Design review of a nanobody against a Knr4/Smi1-like protein

The target is a Knr4/Smi1-like domain-containing protein from Enterobacteriaceae: MQHIIVDSEIGLTQEDFVELEKKFNWKFPKTFKEFYLNNNGGELADEYADNDFLLSGFIPFKYGSAPIERTYKDLVDDFPELKDFVPFADDQGGNCFLISMRKKDYGKVYIWLMDEKELAFVIDSFDALINEIE

The starting binder is a 122-residue nanobody: EVQLQASGGGLVQAGGSLRLSCAASGSLSSLTTLAWYRQSPGKERELVAKSMRRIIYYADSVKGRFTISNDAAKNTVDLQMNSLKPEDTAVYYCNAQSGGRRNRGGEPFDVWGQGTQVTVSS

Predicted complex (target, then binder):
Amino acid sequence: MQHIIVDSEIGLTQEDFVELEKKFNWKFPKTFKEFYLNNNGGELADEYADNDFLLSGFIPFKYGSAPIERTYKDLVDDFPELKDFVPFADDQGGNCFLISMRKKDYGKVYIWLMDEKELAFVIDSFDALINEIE
Amino acid sequence: EVQLQASGGGLVQAGGSLRLSCAASGSLSSLTTLAWYRQSPGKERELVAKSMRRIIYYADSVKGRFTISNDAAKNTVDLQMNSLKPEDTAVYYCNAQSGGRRNRGGEPFDVWGQGTQVTVSS
């Protein structure tokens, strides 16, 4: 999996994740945390650019010009119905992939269609998403 | 150059079905986002269904009744509309866009078909 991501931001520590989860009251699936501990965001390598989800890259935590924390606040400010979703990736059209924190569908992946302001289901888990890109 | 031609509209009674078809004059394999929109008189054009390769979206008002599909062999994107209601009366438009990461920064296509009228009588 590491070979599919290039240009990651500065790496996260376990302590960084503990602080992030506490600050936002987030509890991420194990596979999601492991992915981000190994690759704090970044873009898909060219050979994975034509994937089935049109996913272009992963948004980093903490670092970069628009980390997940800021993206989340901006999304929820505009769309309060998204308060239980965490943005983590983009497609080429500026739509945002989200992971659900809701009890009923915890860990499922959605996409927020920015122009239409609509939520669409993508896949059952972050792990499933990564496996389909490979 | 890709051009789209929508067809299959018409007059149908409530509860009935129609299948809209959007034929492409070029290869759809370079196009990765396929959608149907509709516009009722006096309203804004609204998204009905969108297929972004693996990801499929339906508006809440049509979910469970409408199905978007594509047929690469026929080079079409279709909208099967079941259990039609008078509120589904609109001009329906198909849209196709080029996408994928290797087209990012290149020349994206955003192509619209002519509308096809769907009228559902009560």

The site combines acidic loops with hydrophobic side chains on and beside the target's strands. The binder's CDR2 lies across target residues Asp50 to Leu54 and reaches Phe97, Ile111 and Leu113. Its framework residues Tyr37, Leu47 and Lys50 meet target Glu116, while CDR3 reaches target Glu43 and Asp50. Numbering is sequential along each chain and follows no antibody scheme.

All structures and outcomes here are computed predictions, with nothing measured experimentally. Each step mutates the parent sequence, meaning the best design so far, and only improvements carry forward.

Step 1 makes Arg101Ile in CDR3, where the arginine grazes target Gln92. Predicted binding is flat against the parent sequence. Isoleucine grazes the same residue, so neither side chain appears to contribute much in this pose.

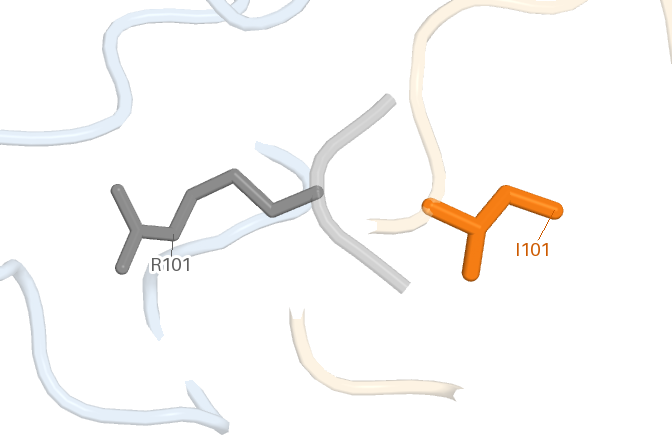
Arg101Ile is shown with the old binder laid onto the new pose, old side chain gray and new orange, with no target residue (blue in other close-ups) near enough to draw. Dashes in these pictures mark polar contacts in a single prediction; the text counts only contacts that most of the models share.

Step 2 makes Arg53Lys+Tyr57Phe in CDR2. The arginine forms a salt bridge with target Asp50, hydrogen-bonds to the Asn51 backbone and touches Asp52 and Leu54. The tyrosine lies against target Leu113, Glu118 and Ala120, hydrogen-bonding to Glu118. The pair is predicted to strengthen binding and is kept. Both hydrogen bonds go while the salt bridge and packing remain, so the contacts do not explain the gain.

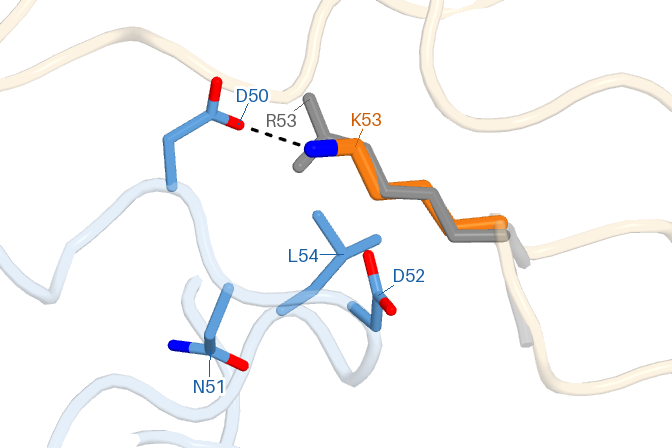
Arg53Lys is shown with target Asp50, Asn51, Asp52 and Leu54.

Step 3 makes Ile55Val+Phe57Val in CDR2. The isoleucine sits among target Phe53, Phe97, Ile111 and Val122, and the phenylalanine covers target Leu113, Glu118 and Ala120. The modelled hold is looser. Binder Val55 retains only target Val122, and binder Val57 only target Leu113, suggesting that valine is too short to cover these surfaces.

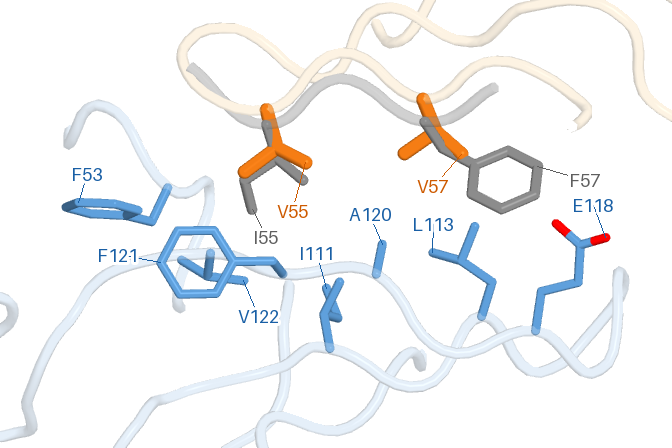
Ile55Val+Phe57Val is shown with target residues including Phe53, Ile111, Leu113 and Val122.

Step 4 makes Phe109Ile at a CDR3 position with no lasting target contact. The model leaves the interface about as strong as before. Isoleucine also stays clear of the target, which probably explains the indifference.

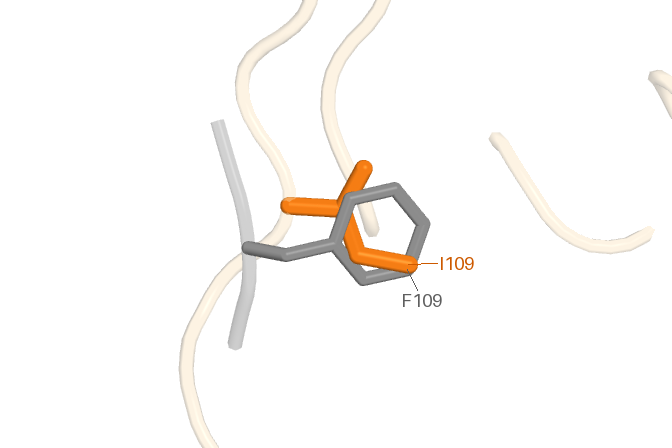
Phe109Ile is shown with no target residue close enough to draw.

Step 5 makes Thr32Val+Arg54Lys+Asn103His, one mutation in each CDR. Only the arginine steadily engages the target, pairing backbones with Asp52, touching Phe53 and forming a salt bridge with Glu132. Predicted binding stays level. Lysine keeps these partners and adds a salt bridge to target Asp52, while valine meets target Leu54 and histidine target Asp46. The added contacts bring no clear benefit.

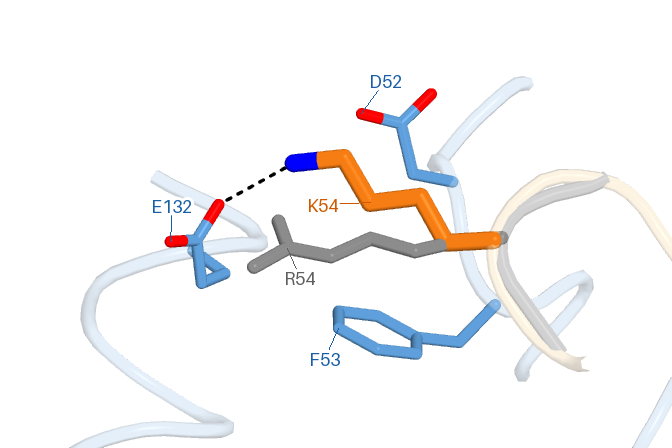
Arg54Lys is shown with target Asp52, Phe53 and Glu132.

Step 6 makes Leu34Trp+Ser98Thr+Gly99Leu across CDR1 and CDR3. The glycine brushes target Gln92, and the others have no stable contact. The set strengthens predicted binding and joins the parent sequence. Binder Leu99 now rests against target Leu54 and Asp91. Covering the target leucine plausibly helps, although the other mutations, still out of contact, could act by shaping the loops.

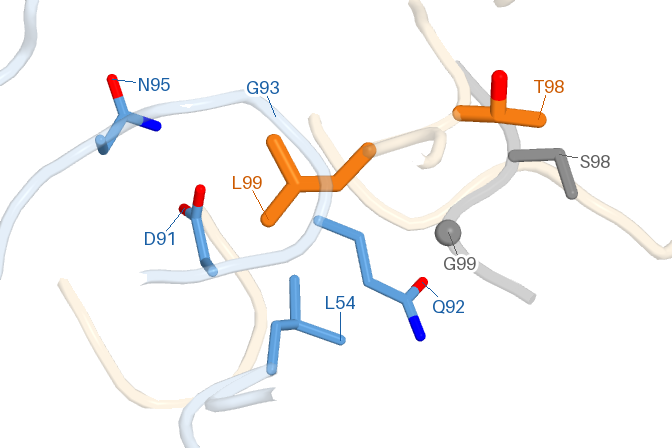
Ser98Thr+Gly99Leu is shown with target Leu54, Asp91, Gln92, Gly93 and Asn95.

Step 7 makes Arg54Thr+Phe57Ile+Leu99Trp. On the target, the arginine engages Asp52, Phe53 and Glu132, the phenylalanine the Leu113 surface, and the leucine Leu54 and Asp91. The computed hold is far looser. Threonine keeps target Asp52 but loses Phe53 and the Glu132 salt bridge, isoleucine loses target Glu118, and tryptophan trades target Leu54 for Gln92 and Gly93. Lost charge pairing and packing probably outweigh new CDR1 contacts with target Asp50 and Leu54.

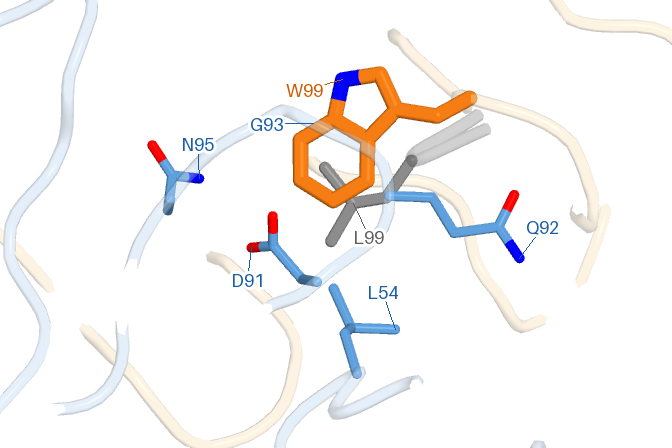
Leu99Trp is shown near target Leu54, Asp91, Gln92 and Gly93, with the old binder laid onto the new pose.

Step 8 makes Met52Trp+Arg101Gln. The CDR2 methionine touches target Leu113, and the arginine skims target Gln92. The model finds the interface about equally strong. Tryptophan adds target Leu54 and glutamine skims target Gly93, but hydrogen bonds to target Glu116 and Asn51 disappear elsewhere, so gains and losses may cancel.

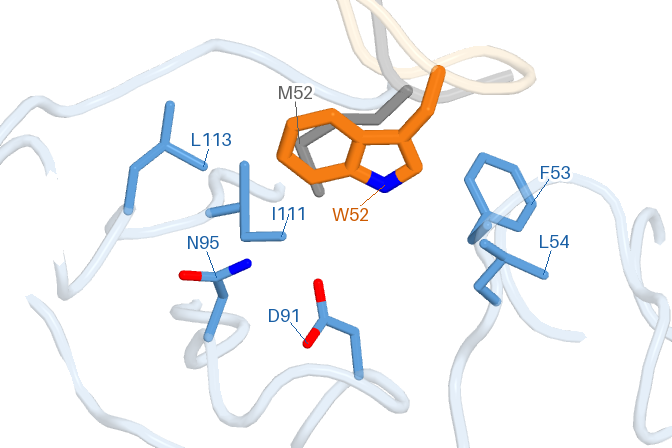
Met52Trp is shown with target residues including Phe53, Leu54 and Leu113.

Step 9 makes Ile55Thr, changing the residue nestled among target Phe53, Phe97, Ile111 and Val122. Predicted binding falls sharply. Threonine makes only glancing contacts there, and packing against target Glu132 and Asp91 is lost elsewhere. This single mutation isolates the position, where a smaller, polar side chain appears to suit the hydrophobic pocket poorly.

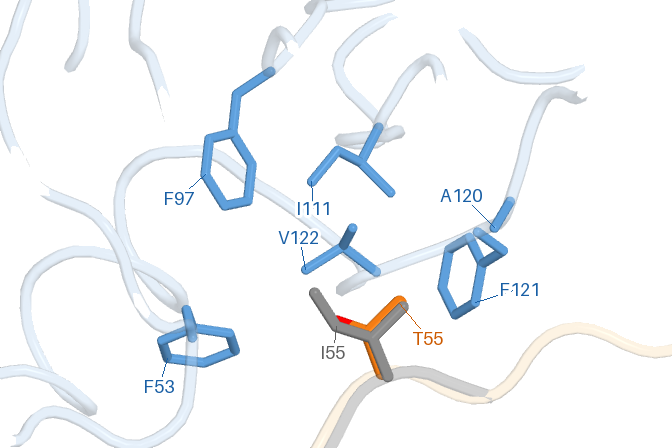
Ile55Thr is shown with target residues including Phe53, Phe97, Ile111 and Val122.

Step 10 makes Gln97Gly at the base of CDR3, where the glutamine has no persistent target contact. The mutation is predicted to strengthen binding and is kept. Glycine makes no contact either, and binder Met52 leaves target Leu113. The contacts offer no explanation, though glycine's backbone freedom might let the loop settle differently.

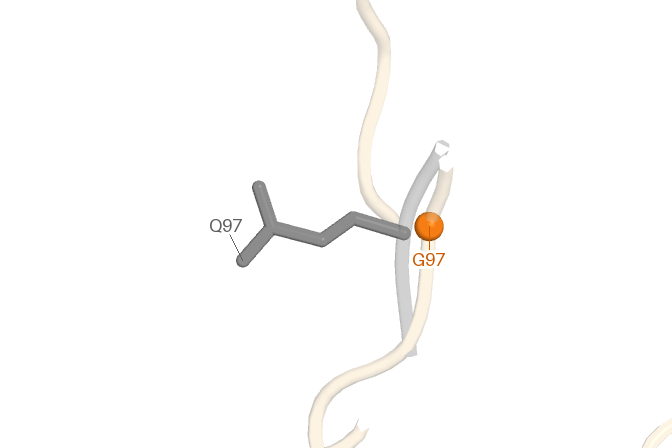
Gln97Gly is shown with no target residue within drawing range.

Step 11 makes Ser30Gly in CDR1, where the serine does not steadily meet the target. The modelled hold is much as it was. Glycine is also unengaged, consistent with a peripheral position.

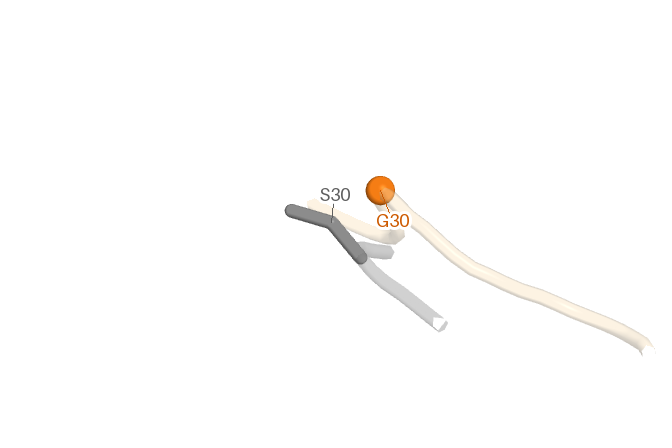
Ser30Gly is shown with no target residue near enough to include.

Step 12 makes Lys53Arg+Gly97Gln, restoring two starting residues. The lysine currently hydrogen-bonds to the target's Asn51 backbone and touches Asp52 and Leu54, while the glycine has no partner. The model says the pair weakens the interface. Arginine gains a salt bridge to target Asp50, glutamine remains out of contact, and binder Met52 shifts from target Leu54 back to Leu113. Given step 10, losing the glycine is a likely contributor.

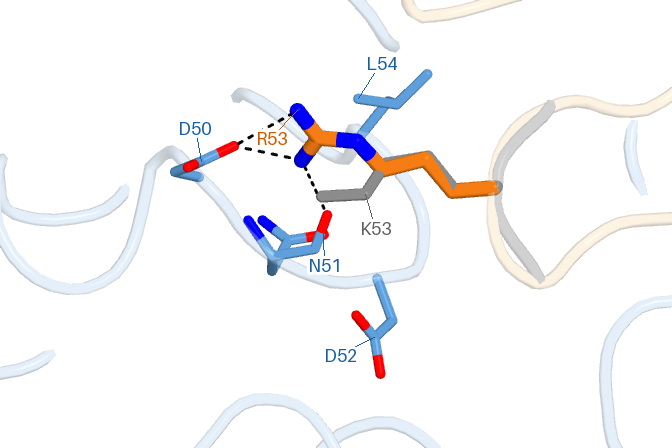
Lys53Arg is shown with target Asp50, Asn51, Asp52 and Leu54.

Step 13 makes Phe57Tyr+Arg101Ile. The phenylalanine covers target Leu113 and Glu118 to Ala120, and the arginine now forms a salt bridge with target Asp50. Predicted binding is flat. Tyrosine keeps the packing and hydrogen-bonds to target Glu118, while isoleucine exchanges the salt bridge for contact with target Ala49 and Asp50, perhaps an even trade.

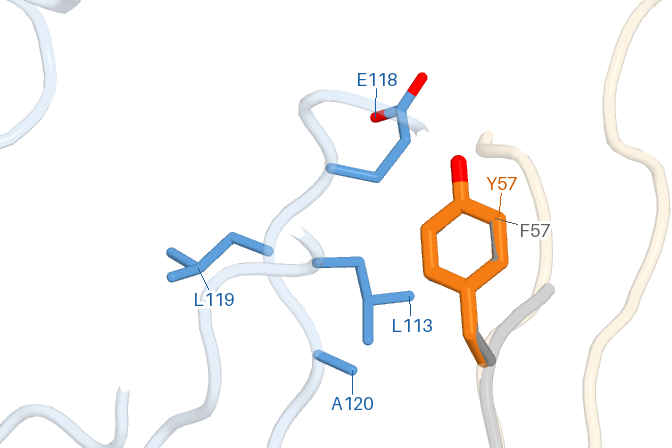
Phe57Tyr is shown with target Leu113, Glu118, Leu119 and Ala120.

Step 14 makes Arg54Lys+Arg101Trp, replacing the arginines paired with target Glu132 and Asp50 respectively. The pair strengthens computed binding and enters the parent sequence. Lysine forms salt bridges with target Asp52 and Glu132. Tryptophan spreads over target Leu44, Asp46, Ala49, Leu55 and Ser56 and hydrogen-bonds to Asp46. Its broad ring and NH group seem suited to this partly polar patch, though neither mutation is tested alone.

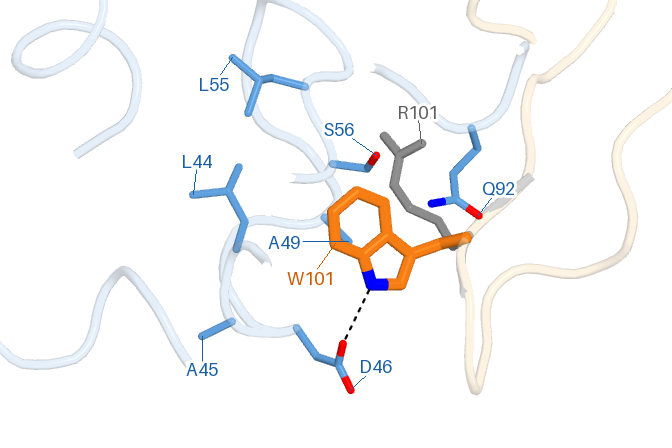
Arg101Trp is shown with target residues including Leu44, Asp46, Ala49, Leu55 and Ser56.

Step 15 makes Phe57Tyr+Asn103Gln. The phenylalanine lies on the target's Leu113 surface, and the CDR3 asparagine brushes target Asp46. The predicted hold is looser. Tyrosine hydrogen-bonds to target Glu118 but leaves Leu119. Glutamine bonds to the target's Leu44 backbone, while binder Trp101 loses that residue and its bond to target Asp46. Since tyrosine is tolerated in step 13, disturbance of the tryptophan may be the cost.

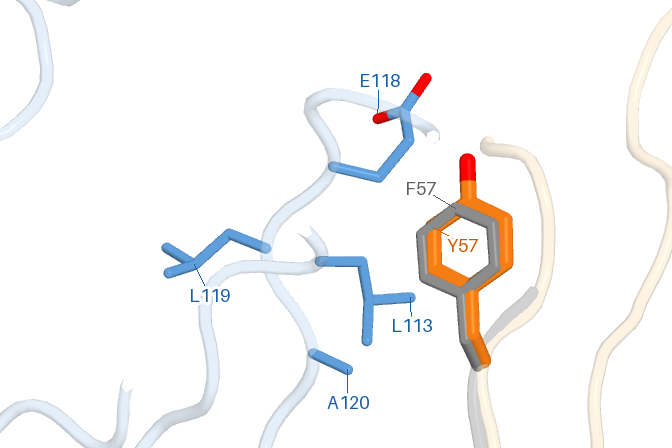
Phe57Tyr is shown beside target Leu113, Glu118, Leu119 and Ala120.

Step 16 makes Lys53Glu+Ile55Leu+Arg102Pro. The lysine bonds to the target backbone at Asp50 and Asn51, the isoleucine fills the hydrophobic pocket, and the CDR3 arginine engages target Glu43 and Leu44. The model says the interface weakens greatly. Glutamate loses the backbone bonds, leucine loses target Ile111, and proline touches only target Gln92. Removing positive charge and adding negative charge beside acidic loops probably hurts, but the effects cannot be separated.

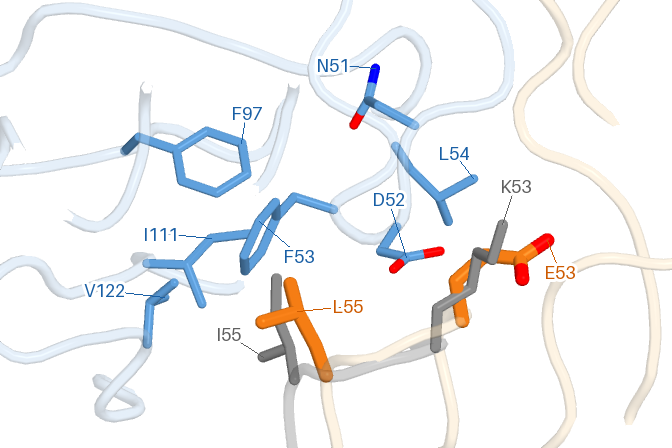
Lys53Glu+Ile55Leu is shown with target Asn51 to Leu54, Phe97, Ile111 and Val122.

Step 17 makes Phe57Asp+Leu99Val+Gly100Phe. On the target, the phenylalanine covers the Leu113 surface, the leucine meets Leu54 and Asp91, and the glycine grazes Gln92. Predicted binding drops steeply. Aspartate keeps only target Leu113 and sits near the like charge of Glu118. Valine and the new phenylalanine's backbone engage target Gln92, while hydrogen bonds to target Glu116 and Asp46 vanish elsewhere. Repulsion and lost packing are both plausible causes.

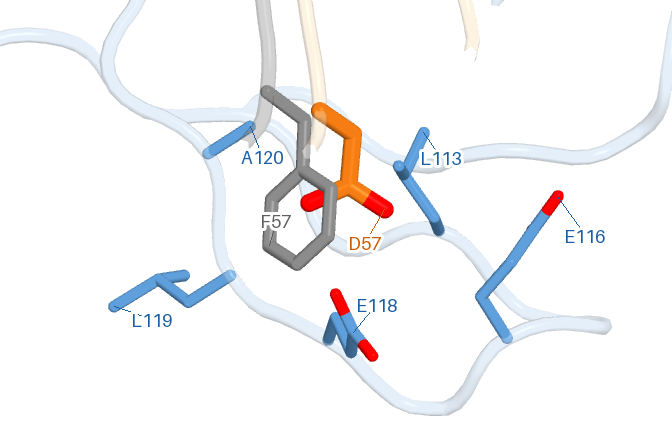
Phe57Asp is shown with target Leu113, Glu116, Glu118, Leu119 and Ala120.

The best design comes from step 14 and carries Leu34Trp+Arg53Lys+Arg54Lys+Tyr57Phe+Gln97Gly+Ser98Thr+Gly99Leu+Arg101Trp. It is predicted to bind far better than the start, with a confidently modelled interface. Its sequence is: EVQLQASGGGLVQAGGSLRLSCAASGSLSSLTTWAWYRQSPGKERELVAKSMKKIIFYADSVKGRFTISNDAAKNTVDLQMNSLKPEDTAVYYCNAGTLGWRNRGGEPFDVWGQGTQVTVSS

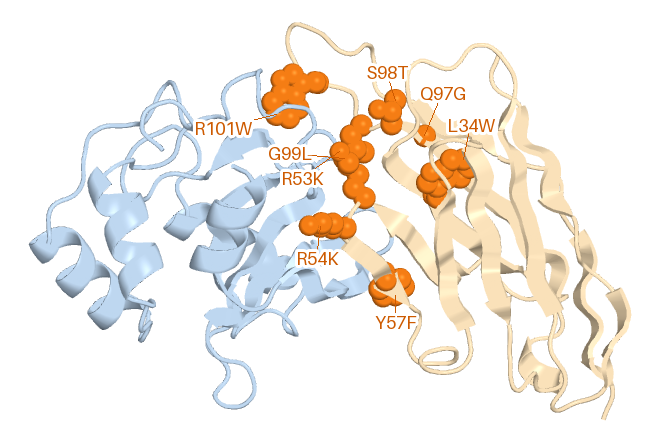
The final complex is shown with the target pale blue, the binder pale orange and side chains that differ from the start as orange spheres.

The predictions favor a hydrophobic CDR2 anchor flanked by positive charge. Binder position 55 does best with isoleucine against target Phe53, Phe97, Ile111 and Val122, and position 57 with an aromatic ring over target Leu113 and Ala120. Binder Lys53, Lys54 and Arg102 suit the acidic surface around target Asp52, Glu132 and Glu43, while the binder's Tyr37, Leu47 and Lys50 hold target Glu116. In CDR3, the predictions favor glycine at 97 and, on evidence from combined mutations, leucine at 99 and tryptophan at 101. They disfavor a small polar residue at binder position 55, and combinations that shrink 55 and 57, put acids at 53 or 57, or remove the positive charge at 54 or 102.